Researcher: A loop cysteine, followed by a proline, marks this site on a SirA family protein from Shewanella. The binder is an antibody Fv, numbered sequentially along each chain.

Target: MTFIDLTHYRCPLALVKLKMALKQLPSGDVLRVQLKDSGSRQDVPRFLEKANWQYVEIQNDAEILVLSITRGD

Starting design: VH: QVQLVQSGAEVKKPGASVKVSCKASGYTFTDYWIHWVRQAPGQGLEWMGYIEPDNGDTKYHQNFKDRVTMTRDTSISTAYMELSRLRSDDTAVYYCARERDYGSEYSPLYYWGQGTTVTVSS VL: DIVMSQSPSSLSASVGDRVTITCKSSQSIDLMGQGINLLAWYQQKPGKSPKLLIYWADFTASGVPDRFSGSGSGTDFTLTISSLQPEDFATYYCQQSLSGYTFGQGTKLEIK

Structure prediction before any mutation:
């Protein structure tokens, strides 16, 4: 399992960093990402769905969004 | 519900200045940048610059940097754009717009004010 | 400035038509080469403020009908309306945000 803390980034930079991490994620592995910025919290799930990435919400409250993303192809 | 409400129409003579206000509501004013965009009659959109309300920092397009001043008053959640040494070709609708993305120089413009018509005539 | 050139300047189409508007930037607007193209599309109806339709080339803004889609990368971008509706009569603008903000000159869409 790989962890990435993107709470210090805003979109689009948060999404850029996420895409870079996903390119290096081995098949079957999990990436756990932390997001704070409201734009990132909207756009990261939309990107994952458009690109057919599997993910679950680990935490979703007013202060943080935490996603667990699995490379399934 | 994010809202940007601008001051009313202005008629000015060449050489004068105009100051347009943009009152924000429905969000934390200091979290998002305010842009100014103008549109001359029958023409396209022209970006003028932005202000960061938390610190007052600005970026102006080259075409306006000698004549434009963008300010804000955080106590009343209001941004201002002042354009000096007005010419007849400054006749336009002036819009304020809030960025979609929190404090981002790359953000698209999601929320727009209703526009302020400024007419400059001799 | 990064120059944004739209084509065509105007067009007429019938309800139900597929409409394509193109936008070219004078240089790549792909942020850090990661496929995040800093290109937005706006719709503006007469007497109204612009409305954001598409951001980052292919993300649809909230509340925008599914018939609107964006595509392209680098310097070449397209807005597509898959089945034109009467309410789509408007002027459309592309806009880059990689280096300052610049808009295309607009494309006026007339519904026959």
């Amino acid at each position: 399992m790989t962890f990435i803390d993107l709470t210090h980034y805003r979109c689009p930079l948060a999404l850029v960093k996420l895409k870079m991490a996903l390119k290096q994620l081995p098949s079957g592995d999990v990436l756990r990402v932390q997001l704070k910025d409201s734009g990132s919290r909207q756009d990261v799930p939309r990107f994952l769905e458009k690109a057919n990435w599997q993910y679950v919400e680990i935490q979703n409250d007013a202060e943080i969004l935490v996603l667990s993303i699995t490379r399934g192809d | 519900q994010v809202q940007l409400v601008q001051s009313g129409a202005e008629v000015k003579k060449p050489g004068a200045s105009v100051k347009v206000s943009c009152k924000a509501s429905g969000y934390t004013f200091t979290d998002y940048w305010i842009h100014w965009v103008r549109q001359a009659p029958g023409q396209g959109l022209e970006w003028m610059g932005y202000i960061e309300p938390d610190n007052g920092d600005t970026k102006y397009h080259q075409n306006f940097k000698d004549r434009v001043t963008m300010t804000r008053d955080t106590s009343i959640s209001t941004a201002y754009m002042e354009l000096s040494r007005l010419r007849s070709d400054d006749t336009a609708v002036y819009y304020c717009a809030r960025e979609r993305d929190y404090g981002s120089e790359y953000s698209p413009l999601y929320y727009w004010g209703q526009g302020t018509t400024v007419t400059v005539s001799s | 400035d990064i120059v944004m050139s739209q084509s065509p300047s105007s067009l007429s189409a019938s309800v139900g038509d597929r409409v394509t508007i193109t936008c070219k930037s004078s240089q790549s607007i792909d942020l850090m080469g990661q496929g995040i193209n800093l290109l937005a599309w706006y719709q503006q109806k007469p007497g109204k403020s612009p409305k954001l339709l598409i951001y980052w080339a292919d993300f649809t803004a909230s509340g925008v009908p599914d018939r609107f889609s964006g595509s392209g990368s680098g310097t070449d971008f397209t807005l597509t309306i898959s089945s034109l509706q009467p309410e789509d009569f408007a002027t459309y603008y592309c806009q880059q945000s990689l280096s300052g903000y610049t808009f295309g000159q607009g494309t006026k869409l007339e519904i026959k």

Modeller: All the structures and outcomes here are computed, and none has been checked by experiment. Each mutant is compared with the parent, the best design so far.

Researcher: Is heavy Y102H+G103L with light F59L a tighter or looser binder?

Modeller: Looser, by prediction. In the parent, heavy Tyr102 rests against target Arg10, heavy Gly103 grazes it, and light Phe59 lies against target Arg46 and Phe47. The mutant has no reliable pose, and no single replacement can be blamed.

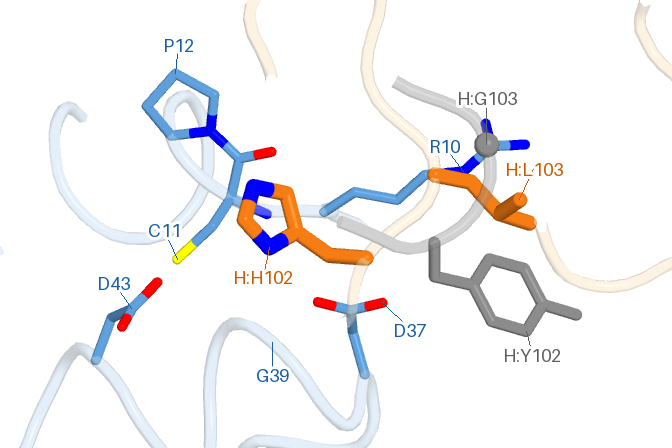
Heavy Y102H+G103L near target Arg10 and Asp37, with old side chains gray, new ones orange and target residues blue. In every panel, a dashed line is a polar contact in that particular model; the text counts only contacts that most of the models share.

Researcher: Is light F59M worth pursuing?

Modeller: Not for binding, which is predicted to stay about the same. Methionine keeps the contact with target Arg46 and loses Phe47, so the ring seems dispensable in this parent.

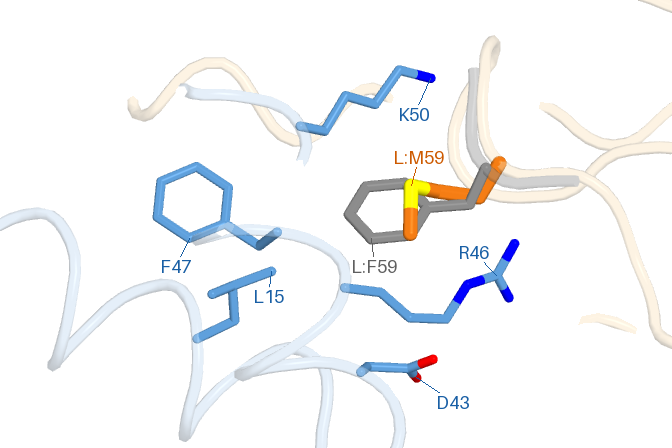
Light F59M beside target Arg46 and Phe47.

Researcher: Is the effect of heavy D101M with light Y55D positive, negative or null?

Modeller: Strongly negative for predicted affinity. Heavy Asp101 only brushes target Cys11 and Gly39, whereas light Tyr55, in the framework, hydrogen-bonds to target Asp43 and Arg46. An aspartate there might repel Asp43, but the new pose is uncertain and neither replacement is isolated.

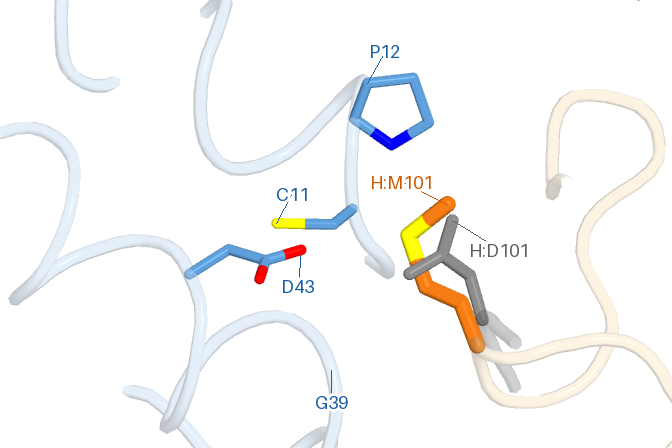
Heavy D101M near target Cys11 and Gly39.

Researcher: Could light D58Y weaken the interaction?

Modeller: Yes, it is expected to. Light Asp58, in CDR-L2, makes a backbone hydrogen bond to target Lys50. The mutant cannot be placed confidently, but losing a negative charge near that lysine may matter.

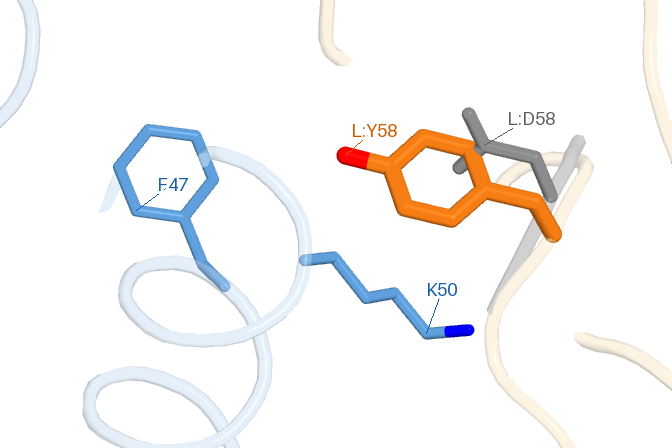
Light D58Y beside target Phe47 and Lys50.

Researcher: Does heavy Y102E bind more tightly or more loosely?

Modeller: More tightly, by prediction, and it becomes the parent. Tyrosine simply leans on target Arg10. Glutamate keeps that CDR-H3 contact and adds a salt bridge and a backbone hydrogen bond, which apparently outweigh the nearby like charge of target Asp37.

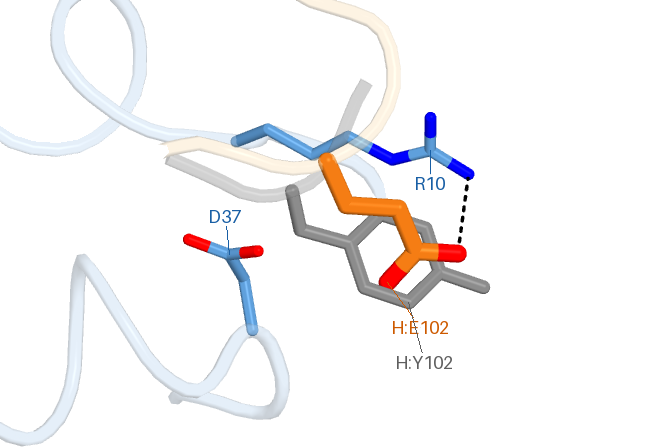
Heavy Y102E with target Arg10 and Asp37.

Researcher: Is heavy E102D with light G35L worth taking further?

Modeller: No, its computed binding is worse. Aspartate keeps the backbone bond to target Arg10 but loses the salt bridge, plausibly because it is one carbon shorter. Light position 35 skims target Lys19 before and after, though the leucine could contribute too.

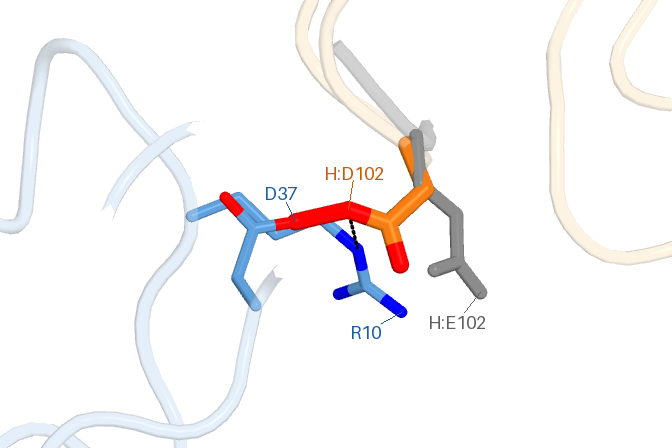
Heavy E102D with target Arg10 and Asp37.

Researcher: Which way does heavy R100S+G103R move affinity?

Modeller: Sharply down, in the prediction. Serine cannot make heavy Arg100's salt bridge to target Asp43, and the new arginine would bring positive charge near target Arg10. Either could hurt, but there is no dependable pose to judge from.

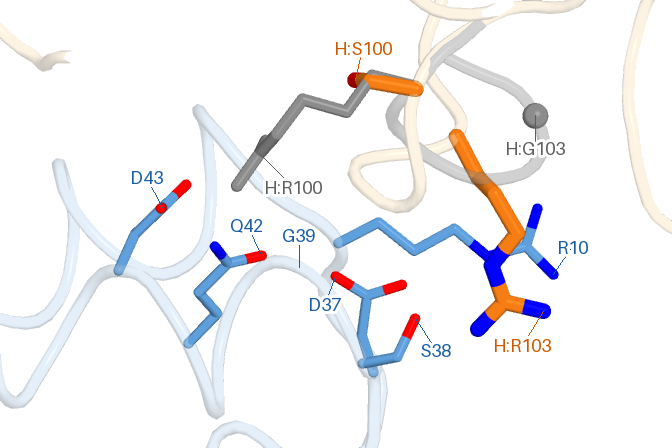
Heavy R100S+G103R laid onto the parent's pose, near target Arg10 and Asp43.

Researcher: Could heavy R100L alone weaken binding?

Modeller: Yes, weakening is predicted. The bridge to target Asp43 goes, and leucine finds no lasting contact. Light Leu38 also leaves target Pro12, and light Phe59 leaves Asp43, suggesting that the arginine helps seat both chains.

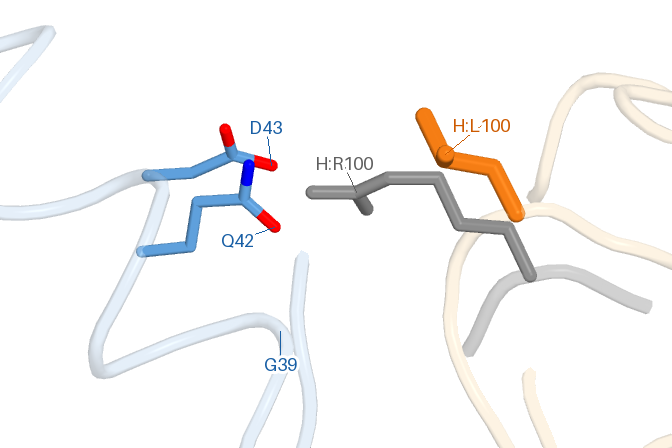
Heavy R100L near target Gln42 and Asp43.

Researcher: Is heavy E52K with light L38V+L98Y tighter or looser?

Modeller: Tighter, as modelled, and all three replacements enter the parent. Heavy position 52 and light position 98 have no stable target contact before or after, and the smaller light Val38 only grazes target Pro12. Elsewhere, light Ile36 gains Pro12, light Phe59 gains target Leu15, and heavy Glu102 is no longer close to target Asp37. The benefit may be indirect, and the contacts don't reveal which replacement supplies it.

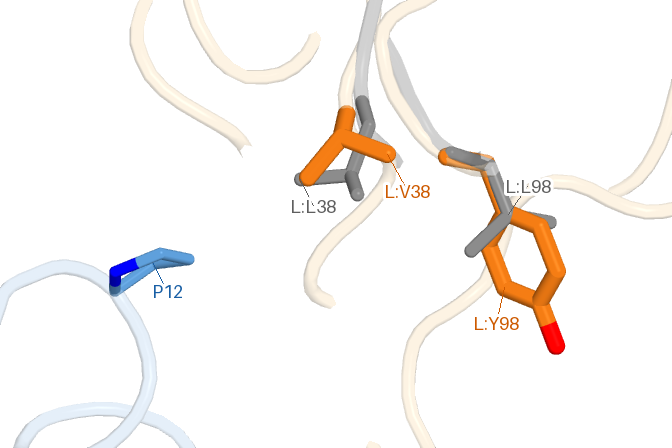
Light L38V+L98Y with target Pro12.

Researcher: Does heavy S104F with light Y55F+D58R merit pursuing?

Modeller: No, it is predicted to bind far worse. In the parent, heavy Ser104 hydrogen-bonds to target Cys11's backbone, light Tyr55 bonds to target Asp43 and Arg46, and light Asp58 now has a salt bridge with target Lys50. The mutant removes both hydroxyls and reverses that charge. With its pose unresolved, each is only a suspect.

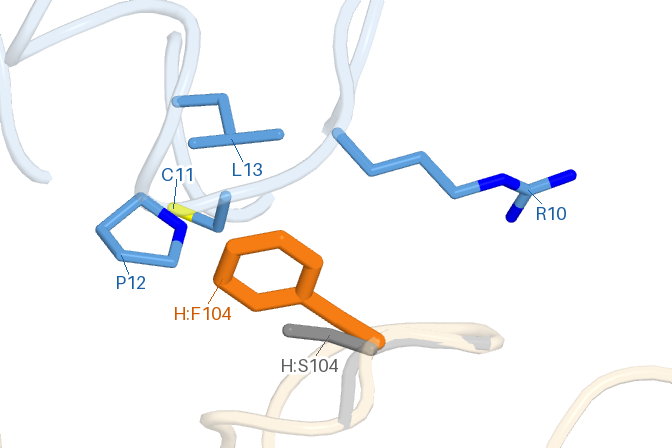
Heavy S104F laid onto the parent's pose, near target Cys11 and Pro12.

Researcher: Is heavy R100F+D101T+Y106F positive, negative or null for affinity?

Modeller: The computed effect is very negative. In the parent, heavy Arg100 pairs with target Asp43, heavy Asp101 sits near target Asp37 and Asp43, and heavy Tyr106 covers target Pro12 and Leu13. No trustworthy pose emerges. Losing the arginine probably contributes, given R100L, but the other replacements may add to the cost.

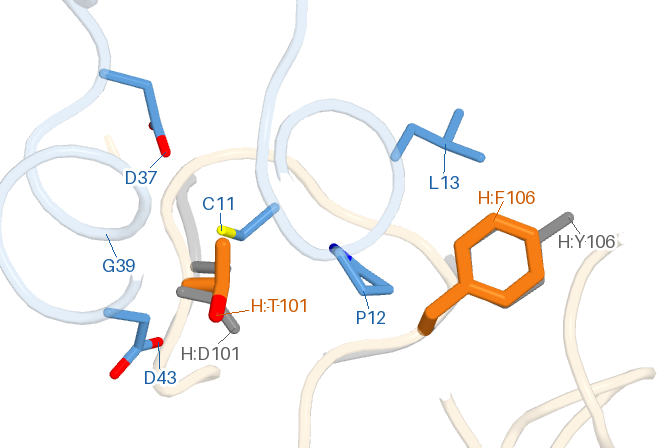
Heavy D101T+Y106F near target Pro12, Leu13, Asp37 and Asp43.

Researcher: Could light F59L by itself weaken the interaction?

Modeller: Yes, that is the prediction. Phenylalanine touches target Leu15, Asp43, Arg46 and Phe47, while leucine keeps only Asp43 and Arg46. Methionine also loses Phe47 without a clear penalty, so the difference may lie in leucine's branched shape or this parent's added Leu15 contact.

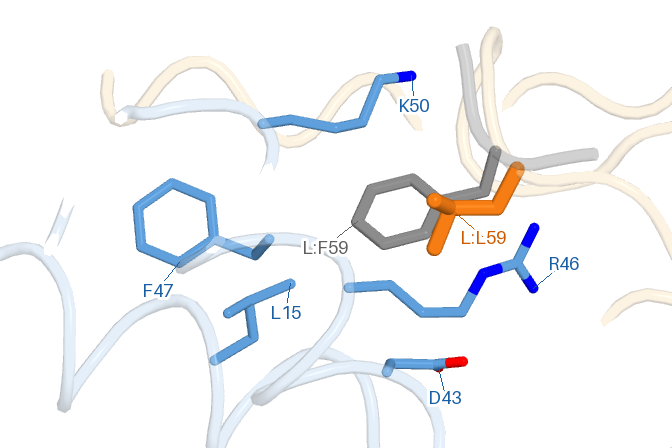
Light F59L among target Leu15, Arg46 and Phe47.

Researcher: Does heavy T58A+E102Y with light Q34Y tighten or loosen binding?

Modeller: It is predicted to loosen it greatly. Restoring heavy Tyr102 forfeits the salt bridge and backbone bond to target Arg10, and heavy Ser104 loses its bond to target Cys11. Light Tyr34, in CDR-L1, still lies on target Val16 and Met20 but lacks glutamine's hydrogen bond to target Lys23. Heavy position 58 makes no steady contact either way, so the lost polar bonds are the likelier cause.

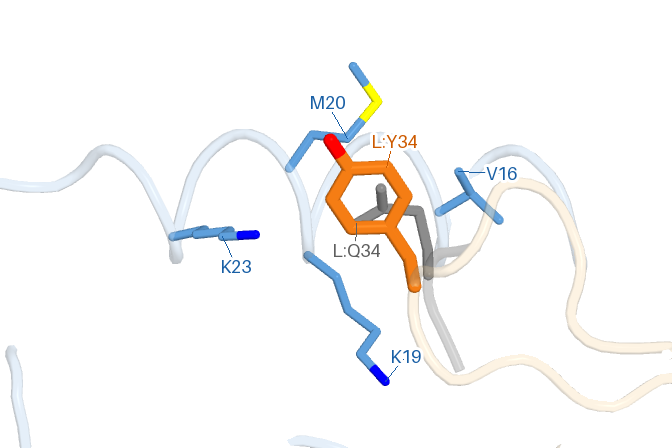
Light Q34Y beside target Val16, Met20 and Lys23.

Researcher: Is light Y55H+T60E worth pursuing?

Modeller: Yes, it is predicted to bind better and becomes the parent. Light His55 keeps a hydrogen bond to target Asp43 but gives up target Arg46, while light Glu60 trades threonine's backbone bond to Arg46 for a salt bridge. Heavy Glu102 gains a bond to target Ser38, though it nears target Asp37 again. The new charge pair is a plausible reason, but neither replacement appears alone.

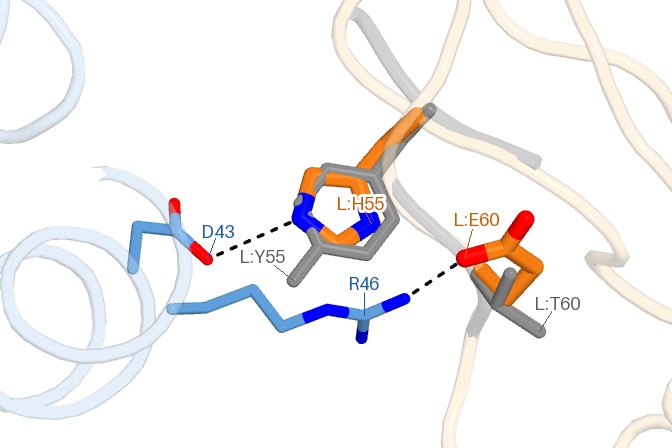
Light Y55H+T60E with target Asp43 and Arg46.

Researcher: What effect does light Q34Y+I36F have on affinity?

Modeller: A large negative one, as computed. Light Tyr34 lacks glutamine's bonds to target Lys19 and Lys23. Light Phe36 keeps target Pro12, Leu15 and Val16 but loses Lys19. Light Leu31 and heavy Glu102 and Tyr106 also shed contacts, so the two rings together may be too bulky against this helix.

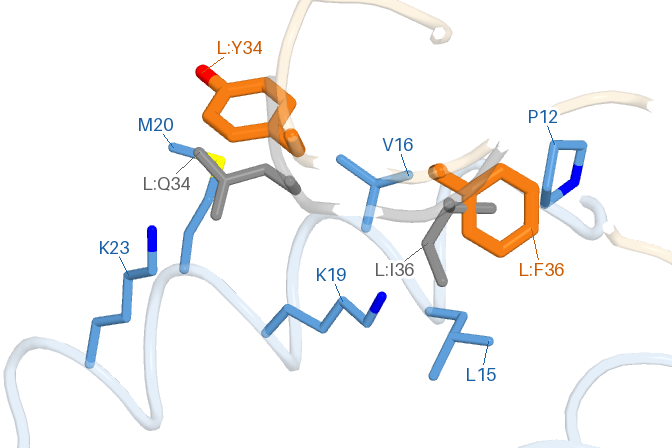
Light Q34Y+I36F near target Val16, Lys19 and Lys23.

Researcher: Could heavy S104K weaken binding?

Modeller: Yes, severely, by prediction. Serine hydrogen-bonds to target Cys11's backbone, whereas lysine hardly meets that residue. Heavy Glu102 also loses target Ser38, and heavy Tyr106 loses target Leu13. This spot appears to suit a small polar side chain.

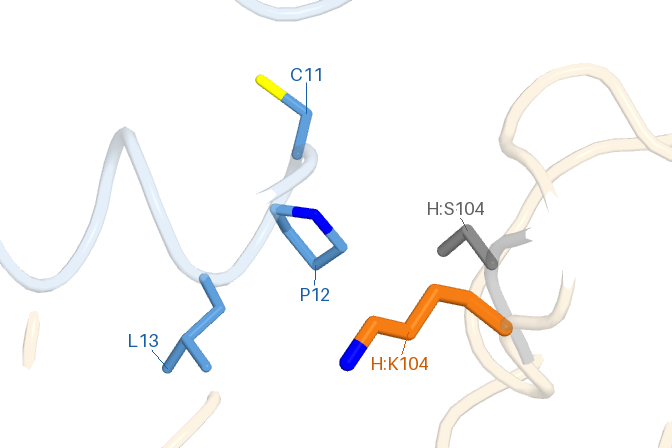
Heavy S104K beside target Cys11, Pro12 and Leu13.

Researcher: Which design is best overall?

Modeller: The one carrying heavy E52K+Y102E and light L38V+Y55H+T60E+L98Y. It is predicted to bind far better than the start, with moderate confidence in its interface.

Final design: VH: QVQLVQSGAEVKKPGASVKVSCKASGYTFTDYWIHWVRQAPGQGLEWMGYIKPDNGDTKYHQNFKDRVTMTRDTSISTAYMELSRLRSDDTAVYYCARERDEGSEYSPLYYWGQGTTVTVSS VL: DIVMSQSPSSLSASVGDRVTITCKSSQSIDLMGQGINVLAWYQQKPGKSPKLLIHWADFEASGVPDRFSGSGSGTDFTLTISSLQPEDFATYYCQQSYSGYTFGQGTKLEIK

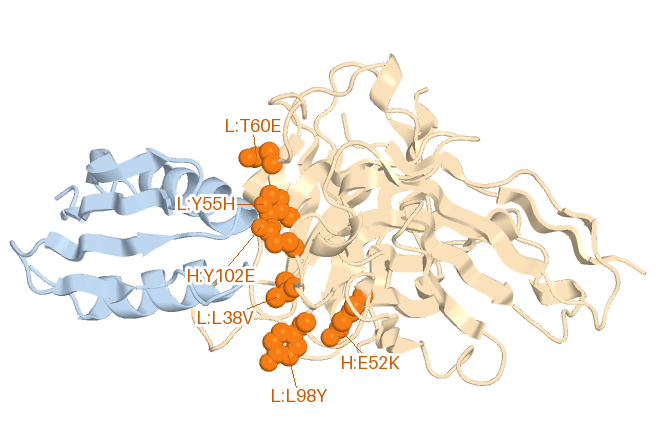
The final complex, with the target pale blue, the binder pale orange and side chains that differ from the start as orange spheres.

Researcher: What does this target want from a binder?

Modeller: The predictions favor partners for its charged residues: arginine at heavy 100 for target Asp43, aspartate at light 58 near target Lys50, and light His55 together with Glu60 for target Asp43 and Arg46. They also favor glutamate at heavy 102 beside target Arg10, although in the final design it makes hydrogen bonds to Arg10 and target Ser38 without the earlier salt bridge.

Around the cysteine loop and adjoining helix, they favor a small hydroxyl at heavy 104 and a hydrogen-bonding glutamine at light 34, with heavy Tyr106 and light Leu31, Ile36 and Trp56 covering target Pro12. Light 59 suits phenylalanine, with methionine tolerated in the starting design.

They disfavor removing heavy Arg100, lysine at heavy 104, tyrosine at light 58, leucine at light 59, and paired aromatic rings at light 34 and 36.